Designing a Minibinder for a Nucleoid-Associated Protein: Substitutions and Their Predicted Effects

The target is a YbaB/EbfC family nucleoid-associated protein from Microbacterium, and the sequence used here may be one domain of it. Proteins of this family are small bacterial proteins that bind DNA. The binder is a 94-residue minibinder.

Target sequence: MLDPSVDFSGVPEDVRRLVADHQAQYARAVEQGAAAERVQESLAARGGASATSLRGEVTVRVASSGLLEDVRIQQRGLDLGAAGLSRLLTSTLRQALLNLEEAAAESVVEADGGAVGSAMLAEIRAGLAAPIASLDDDGSEIRER
Starting binder sequence: SDEEESDSPKNRPIRKFLNLKLNSLIFILELLIKAGEKEGVDKELIEKAKEVVKKAKAATTRAGKKKLVKELKILIKEIAKQIKEKKEEKEEEN

Here is the predicted structure of the unmutated complex.
Amino acid sequence: MLDPSVDFSGVPEDVRRLVADHQAQYARAVEQGAAAERVQESLAARGGASATSLRGEVTVRVASSGLLEDVRIQQRGLDLGAAGLSRLLTSTLRQALLNLEEAAAESVVEADGGAVGSAMLAEIRAGLAAPIASLDDDGSEIRER
Amino acid sequence: SDEEESDSPKNRPIRKFLNLKLNSLIFILELLIKAGEKEGVDKELIEKAKEVVKKAKAATTRAGKKKLVKELKILIKEIAKQIKEKKEEKEEEN
């Protein structure tokens, strides 16, 4: 921020301390902002995630936001019947969201976001936790019998 | 240019850092103005610094802010230098 050639040696000590403290605060704010920017750019560049069912019946894509982007159903998926296909779509969407969470973690590491990156990843995981749990609990365990 | 201050994602981080830098230099210069007044720094220099602080607080364009950042840095250096010179003059008189 300030050129090292600026000589504060004649300035009263209390003023020198305030200047140094403020400059340190400024440097930390810049570093944190740069780290957050790198993480955001890395997350945006990844572009979302997808999952495909075990036998290829269904492919689901989600945007980086977690919103459903595309669903593709092969002919063999139609042979499952409405209830079977619905369960497969639900489980495949859950897997796509899990894949998105993993991709976000990789993006944070790639961006070298440090503590800021870790906090951002924690917020992403918190935002995905309820949707993922909802898709896992969506009646399947109740009907197991 | 002023067009680079649009609210596109590409320009947002640059605009944040410039405003942060400007505000930080204003804070530092205000501290030095107070110290300079106590230490007997030239009144003309102090009044010029106060005027530049006022302009910096009112600045709205990126080009204007960049120019003021340069002016603030020069004034900080000049006032710090005069504070040291006035301190040395007092020590020699004793």

The starting binder meets the target mainly through two of its helices. Along helix 1, F17 touches target V30, G33 and A34, L20 touches Y26 and A29, and I28 reaches L2, V19 and H22. S24 hydrogen-bonds to H22, and L32 sits against F8 and V11. Helix 3 covers the target's N-terminal loop: I76 and A80 meet F8, K77 hydrogen-bonds to S5, and K84 forms a salt bridge with D7. The site is therefore a greasy helical surface beside a more polar loop.

Every structure and every outcome below is a model's computed opinion of the interface, not a laboratory measurement. The template is the best design so far by prediction, and each candidate is compared with it.

1. Q: I28L/A80I reshapes one aliphatic side chain on helix 1 and enlarges a small one on helix 3. How does the candidate compare with the template?
A: Predicted binding is reduced, so the template stays. L28 keeps the contacts of I28 with target L2, V19 and H22, while I80 still meets F8 and adds V11. The added bulk at position 80 may fit poorly, but the pair does not isolate it.

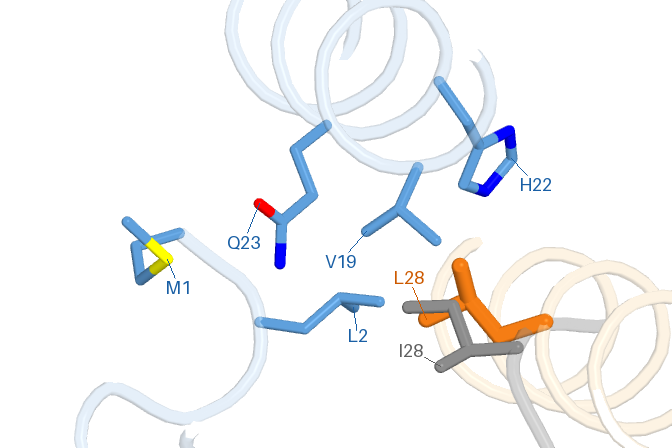
I28L, with the old side chain in gray, the new one in orange and target residues M1, L2, V19, H22 and Q23 in blue. Here and below, any dashes link polar atoms that lie close in one sampled model; a bond that most other predictions lack is treated as absent in the text.

2. Q: What follows from L25F/K77L, which puts an aromatic ring on helix 1 and removes a charge from helix 3?
A: Predicted affinity falls, and neither substitution is kept. F25 still touches target L2 but not M1. L77 stays against V6 but cannot keep the hydrogen bond K77 makes to S5, and binder K73 also loses its bond to the backbone of M1. Losing polar links to the loop may contribute.

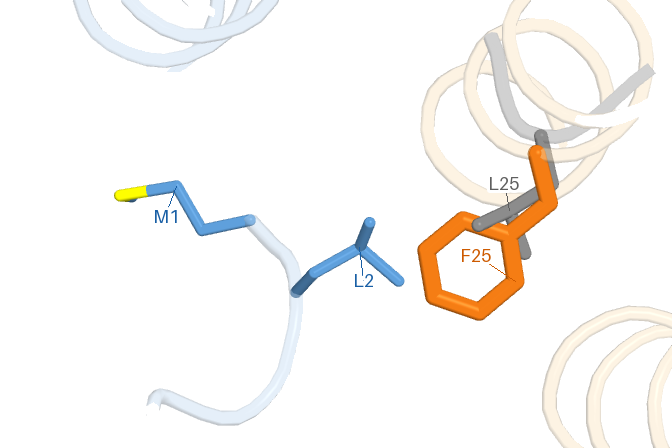
L25F beside target residues M1 and L2.

3. Q: A80L/K84L places two leucines on helix 3, facing the target's loop. Is that an advantage?
A: No, the change is predicted to be deleterious, and the template is unchanged. L80 holds the contact with target F8. L84 gives up the salt bridge to D7 and only grazes G10. On helix 1, F17 loses G33 and K21 loses Y26. Extra bulk at position 80 is again a possible cause, though not a separable one.

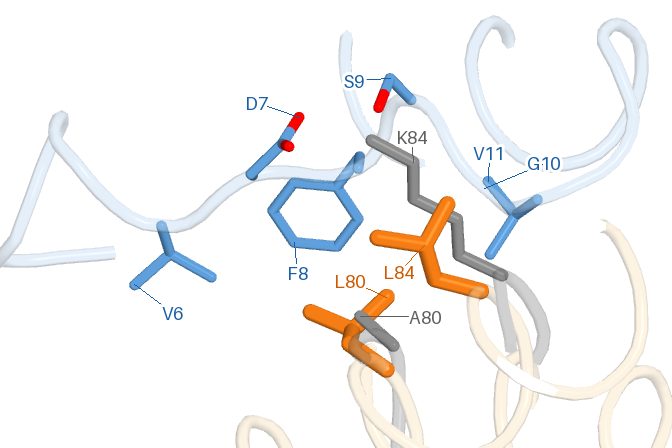
A80L and K84L near target residues V6, D7, F8, S9, G10 and V11.

4. Q: F27A/K38E trims an aromatic ring on helix 1 and reverses a charge near that helix's end. What changes?
A: Predicted binding is unchanged, so the template remains as it was. A27 still touches target H22, as F27 does, although binder S24 loses its hydrogen bond to that histidine. Residue 38 has no lasting target contact with either side chain. The large ring at 27 seems to matter little here.

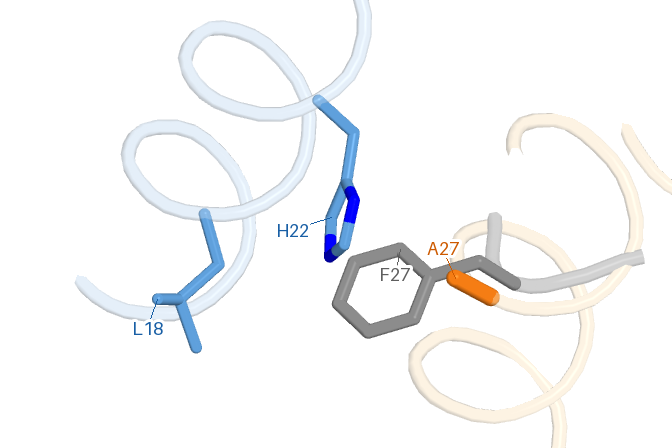
F27A beside target residues L18 and H22.

5. Q: With I28K/K84H, a lysine enters the middle of helix 1 and a histidine replaces a lysine on helix 3. How well is this tolerated?
A: Badly: predicted affinity decreases by a large margin, and the template stands. In the template, I28 rests on target L2, V19 and H22, and K84 pairs with D7. In the candidate, the model places neither new side chain reliably, so no replacement contacts can be described. A charged lysine probably suits the greasy patch around L2 and V19 poorly, though K84H may share the blame.

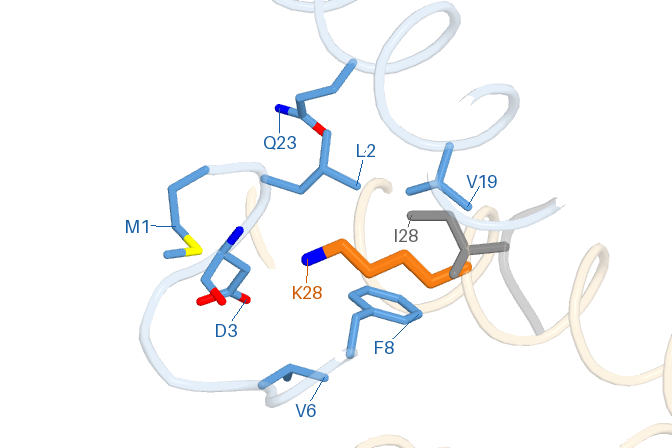
I28K near target residues M1, L2, D3, V6, F8, V19 and Q23.

6. Q: K77W/A80R brings a large aromatic ring and a long, charged side chain to helix 3. Does the loop accommodate them?
A: The pair is computed to be unfavorable and is not carried forward. W77 loses the hydrogen bond to target S5 and the contact with V6. R80 keeps F8 and gains a hydrogen bond to the backbone of D7, which evidently does not compensate. Both new side chains are bulky, and that may be the difficulty.

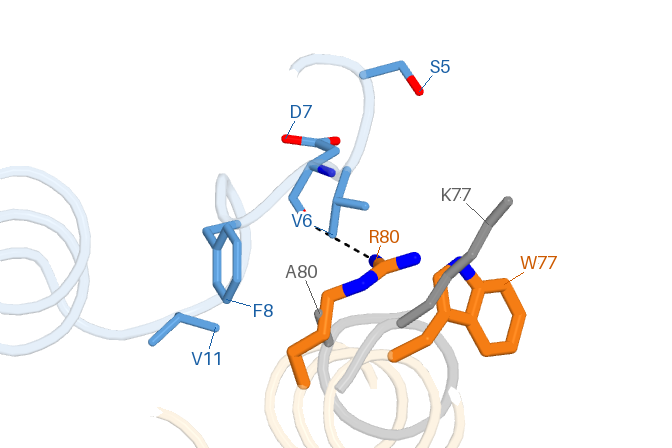
A80R and K77W near target residues S5, V6, D7, F8 and V11.

7. Q: D7P/F27A stiffens the binder's N-terminal loop and removes the ring on helix 1. What is the effect?
A: It is predicted to be neutral, leaving the template in place. Binder residue 7 has no lasting target contact before or after. A27 keeps its touch on target H22, while S24 again loses its hydrogen bond to that residue. As in the earlier F27A candidate, the small side chain appears sufficient.

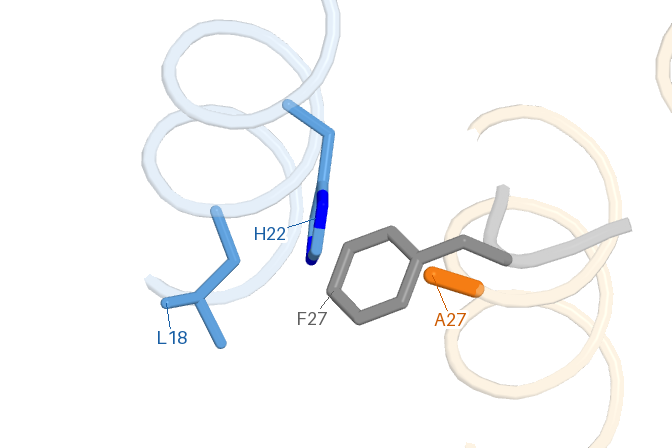
F27A beside target residues L18 and H22.

8. Q: L32F/K84R keeps a greasy residue on helix 1 and a positive charge on helix 3. Do these conservative swaps help?
A: They do not; predicted binding is reduced and the template is retained. F32 still meets target F8 and V11. R84 preserves the salt bridge with D7 and adds a hydrogen bond to that residue's backbone. The listed contacts look at least as good as before, so they do not explain the result.

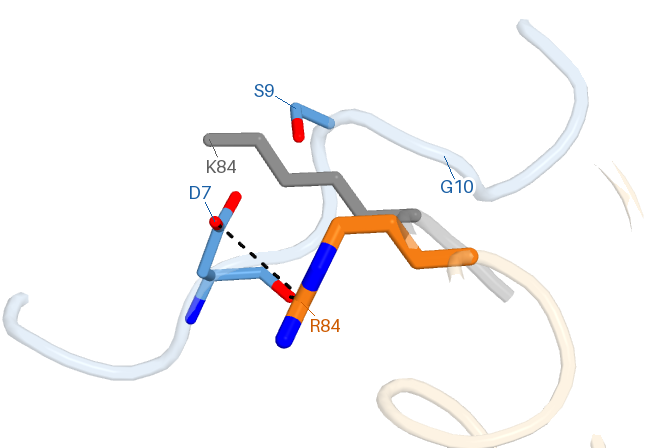
K84R near target residues D7, S9 and G10.

9. Q: P13I/F17Y alters two neighboring positions near the start of helix 1. Where does that leave the binder?
A: Predicted binding is improved, and both substitutions are carried into a new template. The whole binder shifts. P13 touches target E37, whereas I13 reaches A119, M120 and E123. Y17 exchanges V30 and A34 for Q32 and V116 while keeping G33. Binder R12 gains a salt bridge with E123, and S24 loses its bond to H22. Isoleucine probably suits the greasy A119 and M120, but the shift prevents crediting either substitution alone.

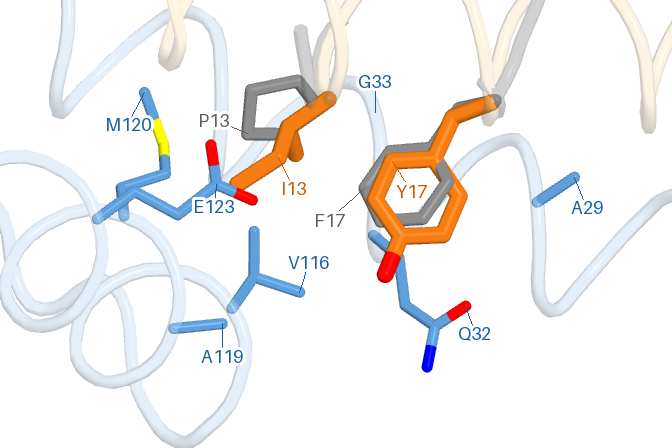
F17Y and P13I, with the old binder laid onto the new pose, near target residues A29, Q32, G33, V116, A119, M120 and E123.

10. Q: Now E3N/K10I is added: a charge leaves the N-terminal loop, and another leaves the start of helix 1. Is there a benefit?
A: Yes, predicted affinity rises, and both substitutions join the template. K10 touches only target Q40, while I10 also covers A36 and V39. Residue 3 makes no lasting contact in either form. P9 moves from E123 to I124 and G127, and R12 loses its salt bridge with E123. Greasy contact at position 10 is a likely contributor, though the pair was not separated.

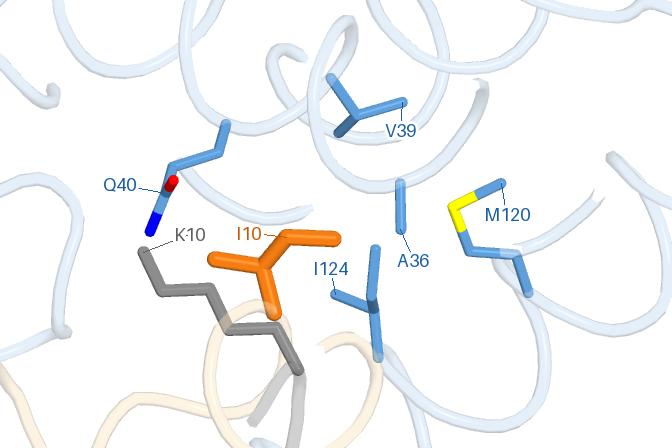
K10I near target residues A36, V39, Q40, M120 and I124.

11. Q: A35Q/K70E lengthens a side chain late in helix 1 and reverses a charge on helix 3. Does either register?
A: Predicted binding is unchanged, and the template keeps A35 and K70. Q35 gains contact with target P12, but binder L31 loses V19. Residue 70 stays away from the target throughout. The one contact gained and the one lost may roughly balance.

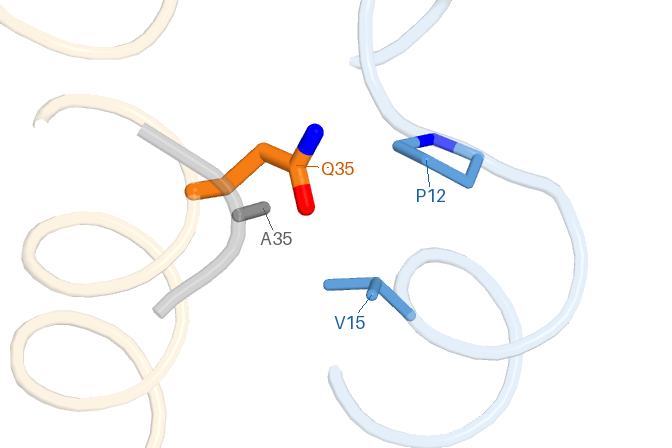
A35Q near target residues P12 and V15.

12. Q: In K21M/K70E, an uncharged side chain replaces a lysine on helix 1, again alongside the charge reversal at 70. What does the target make of it?
A: The candidate is predicted to be neutral and is not adopted. M21 keeps all the contacts of K21, with target Y26, A29 and V30. Binder K66 gains a salt bridge with target E37, and L31 loses V19. Contact along the side chain seems to matter more at position 21 than its charge.

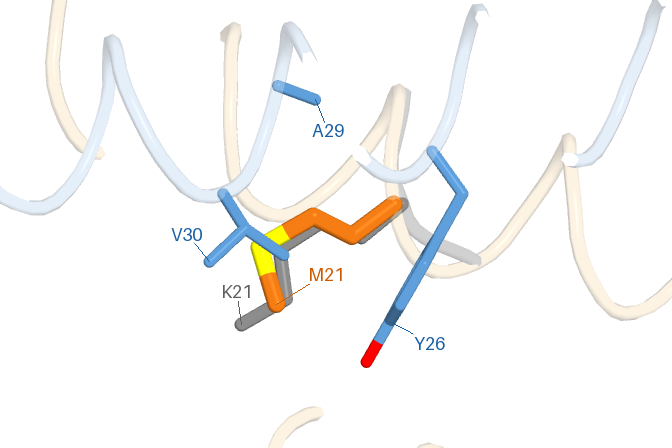
K21M near target residues Y26, A29 and V30.

13. Q: I13D/Y17L revisits two positions of helix 1, adding an acid at one and removing a ring at the other. How does the candidate fare?
A: Predicted affinity falls sharply, so I13 and Y17 stay. D13 loses target M120, E123 and I124 altogether, and L17 makes only faint contact with Y26 and V30. The binder shifts again, giving up the contacts of S8 and P9 while S24 regains its hydrogen bond to H22. An acid is a poor replacement for a greasy side chain here, especially near the like-charged E123, but the share due to Y17L is unknown.

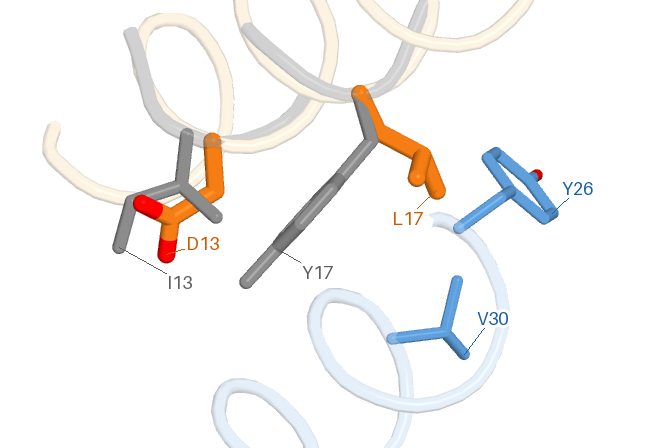
Y17L and I13D, with the old binder laid onto the new pose, near target residues Y26 and V30.

14. Q: L18V/V69I trades one aliphatic side chain for another on each of two helices. Is the difference felt?
A: No difference is predicted, and the template is kept. Residue 18 has no lasting target contact in either form, and residue 69 merely brushes target Y26 in both. Elsewhere K66 gains a salt bridge with target E37, while L25 loses L2. Such similar side chains at the margin of the interface would be expected to change little.

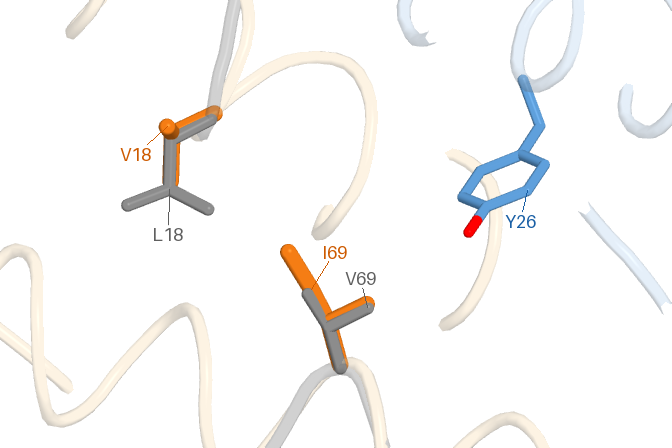
V69I and L18V near target residue Y26.

15. Q: E5D/A35Q shortens an acid in the N-terminal loop and lengthens residue 35 on helix 1. Which way does the prediction go?
A: Neither way: predicted binding is unchanged and the template stays. Residue 5 is clear of the target with either acid. Q35 gains target V11 and P12, yet this extra contact brings no predicted benefit, as in the earlier A35Q candidate.

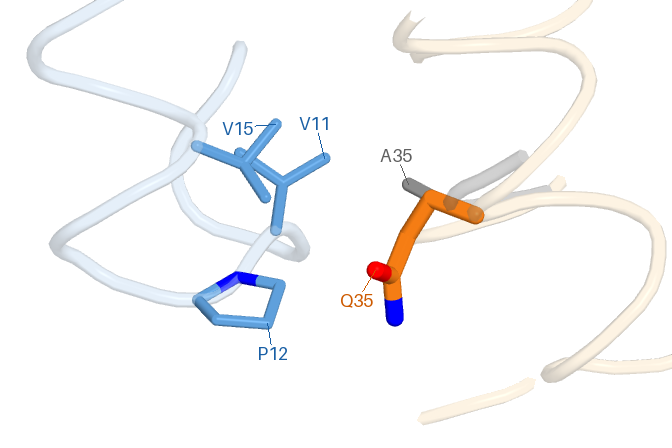
A35Q near target residues V11, P12 and V15.

16. Q: K16R/Y17K keeps one positive charge on helix 1 and adds another where a tyrosine stood. Can the site accept this?
A: It can, with predicted affinity neither rising nor falling, so the template is not replaced. R16 keeps the salt bridge that K16 makes with target E123. K17 still touches Q32 and G33 and adds a hydrogen bond to Q32. A polar partner for Q32 may make up for the lost ring.

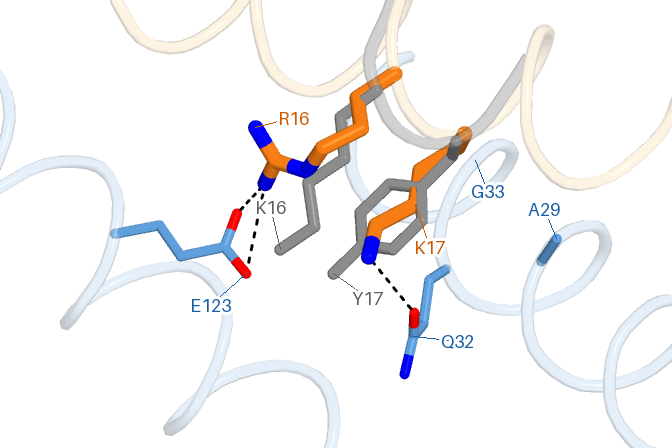
Y17K and K16R near target residues A29, Q32, G33 and E123.

17. Q: S24V/K77R makes helix 1 greasier at one point and retains the positive charge on helix 3. What is the result?
A: This pair is predicted to be deleterious, and the template survives. V24 keeps target Y26 and adds H22; R77 keeps the salt bridge with D3 and the contact with V6. At the binder's N-terminus, S8 loses S65, and P9 trades I124 and G127 for E123. These changes do not clearly explain the drop.

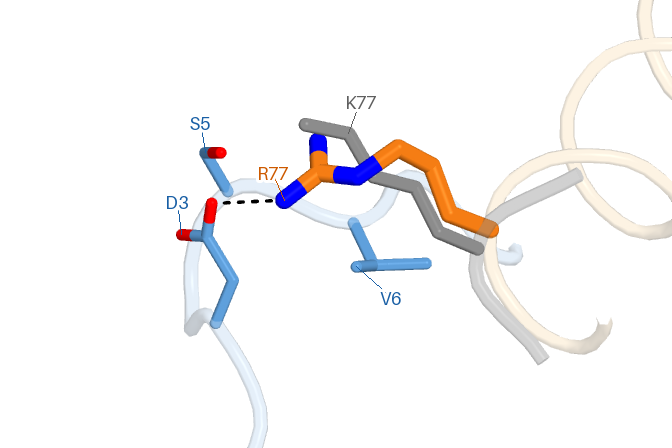
K77R near target residues D3, S5 and V6.

18. Q: Y17F/S24V removes a hydroxyl group from each of two helix 1 residues. Does the interface gain from being greasier?
A: It does not, as predicted binding is reduced and both hydroxyls stay in the template. F17 keeps target Q32 and G33 and adds V116, while V24 again gains H22. S8 and P9 shift just as in the previous candidate. S24V is common to both, and a greasy side chain may be less welcome beside H22, but neither pair isolates it.

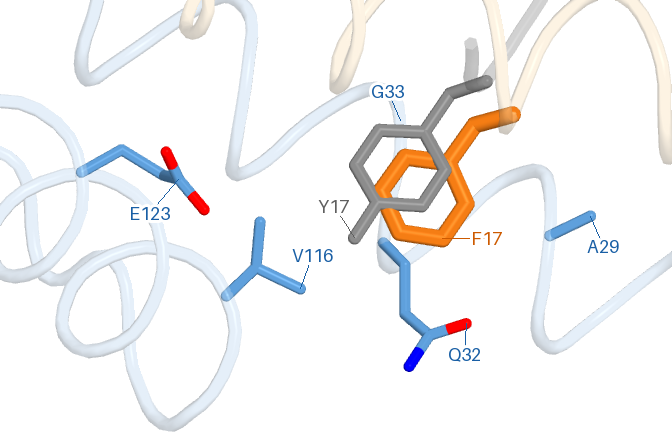
Y17F near target residues A29, Q32, G33, V116 and E123.

19. Q: S24E/K84S places an acid on helix 1 and removes a positive charge from helix 3. How does this exchange come out?
A: Even: predicted binding is unchanged, and the template is kept. E24 gains a hydrogen bond to target H22 and contact with Q25 while keeping Y26. S84 loses the salt bridge with D7 and only skims D7, S9 and G10. The new polar link may offset the lost one.

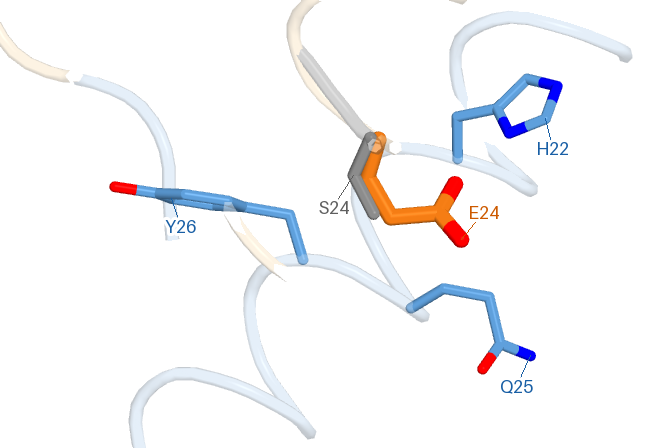
S24E near target residues H22, Q25 and Y26.

The overall best is the template carrying P13I/F17Y/E3N/K10I, whose predicted binding is far better than that of the starting design.

Final binder sequence: SDNEESDSPINRIIRKYLNLKLNSLIFILELLIKAGEKEGVDKELIEKAKEVVKKAKAATTRAGKKKLVKELKILIKEIAKQIKEKKEEKEEEN

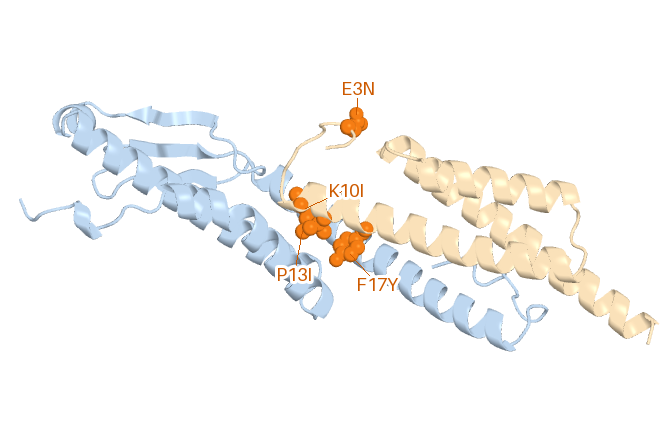
The whole final complex, with the target in pale blue, the binder in pale orange and side chains that differ from the start as orange spheres.

What does this target want from a binder? The predictions favor a greasy face on helix 1. I10 covers target A36 and V39, I13 meets M120 and I124, and I28 and L31 cover V19. Lysine at 28 and aspartate at 13 each appear in a candidate with a large predicted loss, so charge is best avoided there, though both had partners.

Around this face, positive charges suit the target's acids: K16 pairs with E123, K77 with D3 and K84 with D7. Every replacement tried at 77 coincides with a predicted loss, but always in company. K84 is less clear, since serine there is neutral alongside S24E, while arginine, which keeps the salt bridge, appears in a weaker pair.

At position 80, facing F8, small alanine is the safer choice, because isoleucine, leucine and arginine all accompany predicted losses. At 24, beside H22 and Y26, serine or glutamate looks safer than valine. Position 17 accepts tyrosine or lysine against Q32 and G33. Positions 21, 27 and 35 tolerate the changes tried, which leaves them free for other design needs.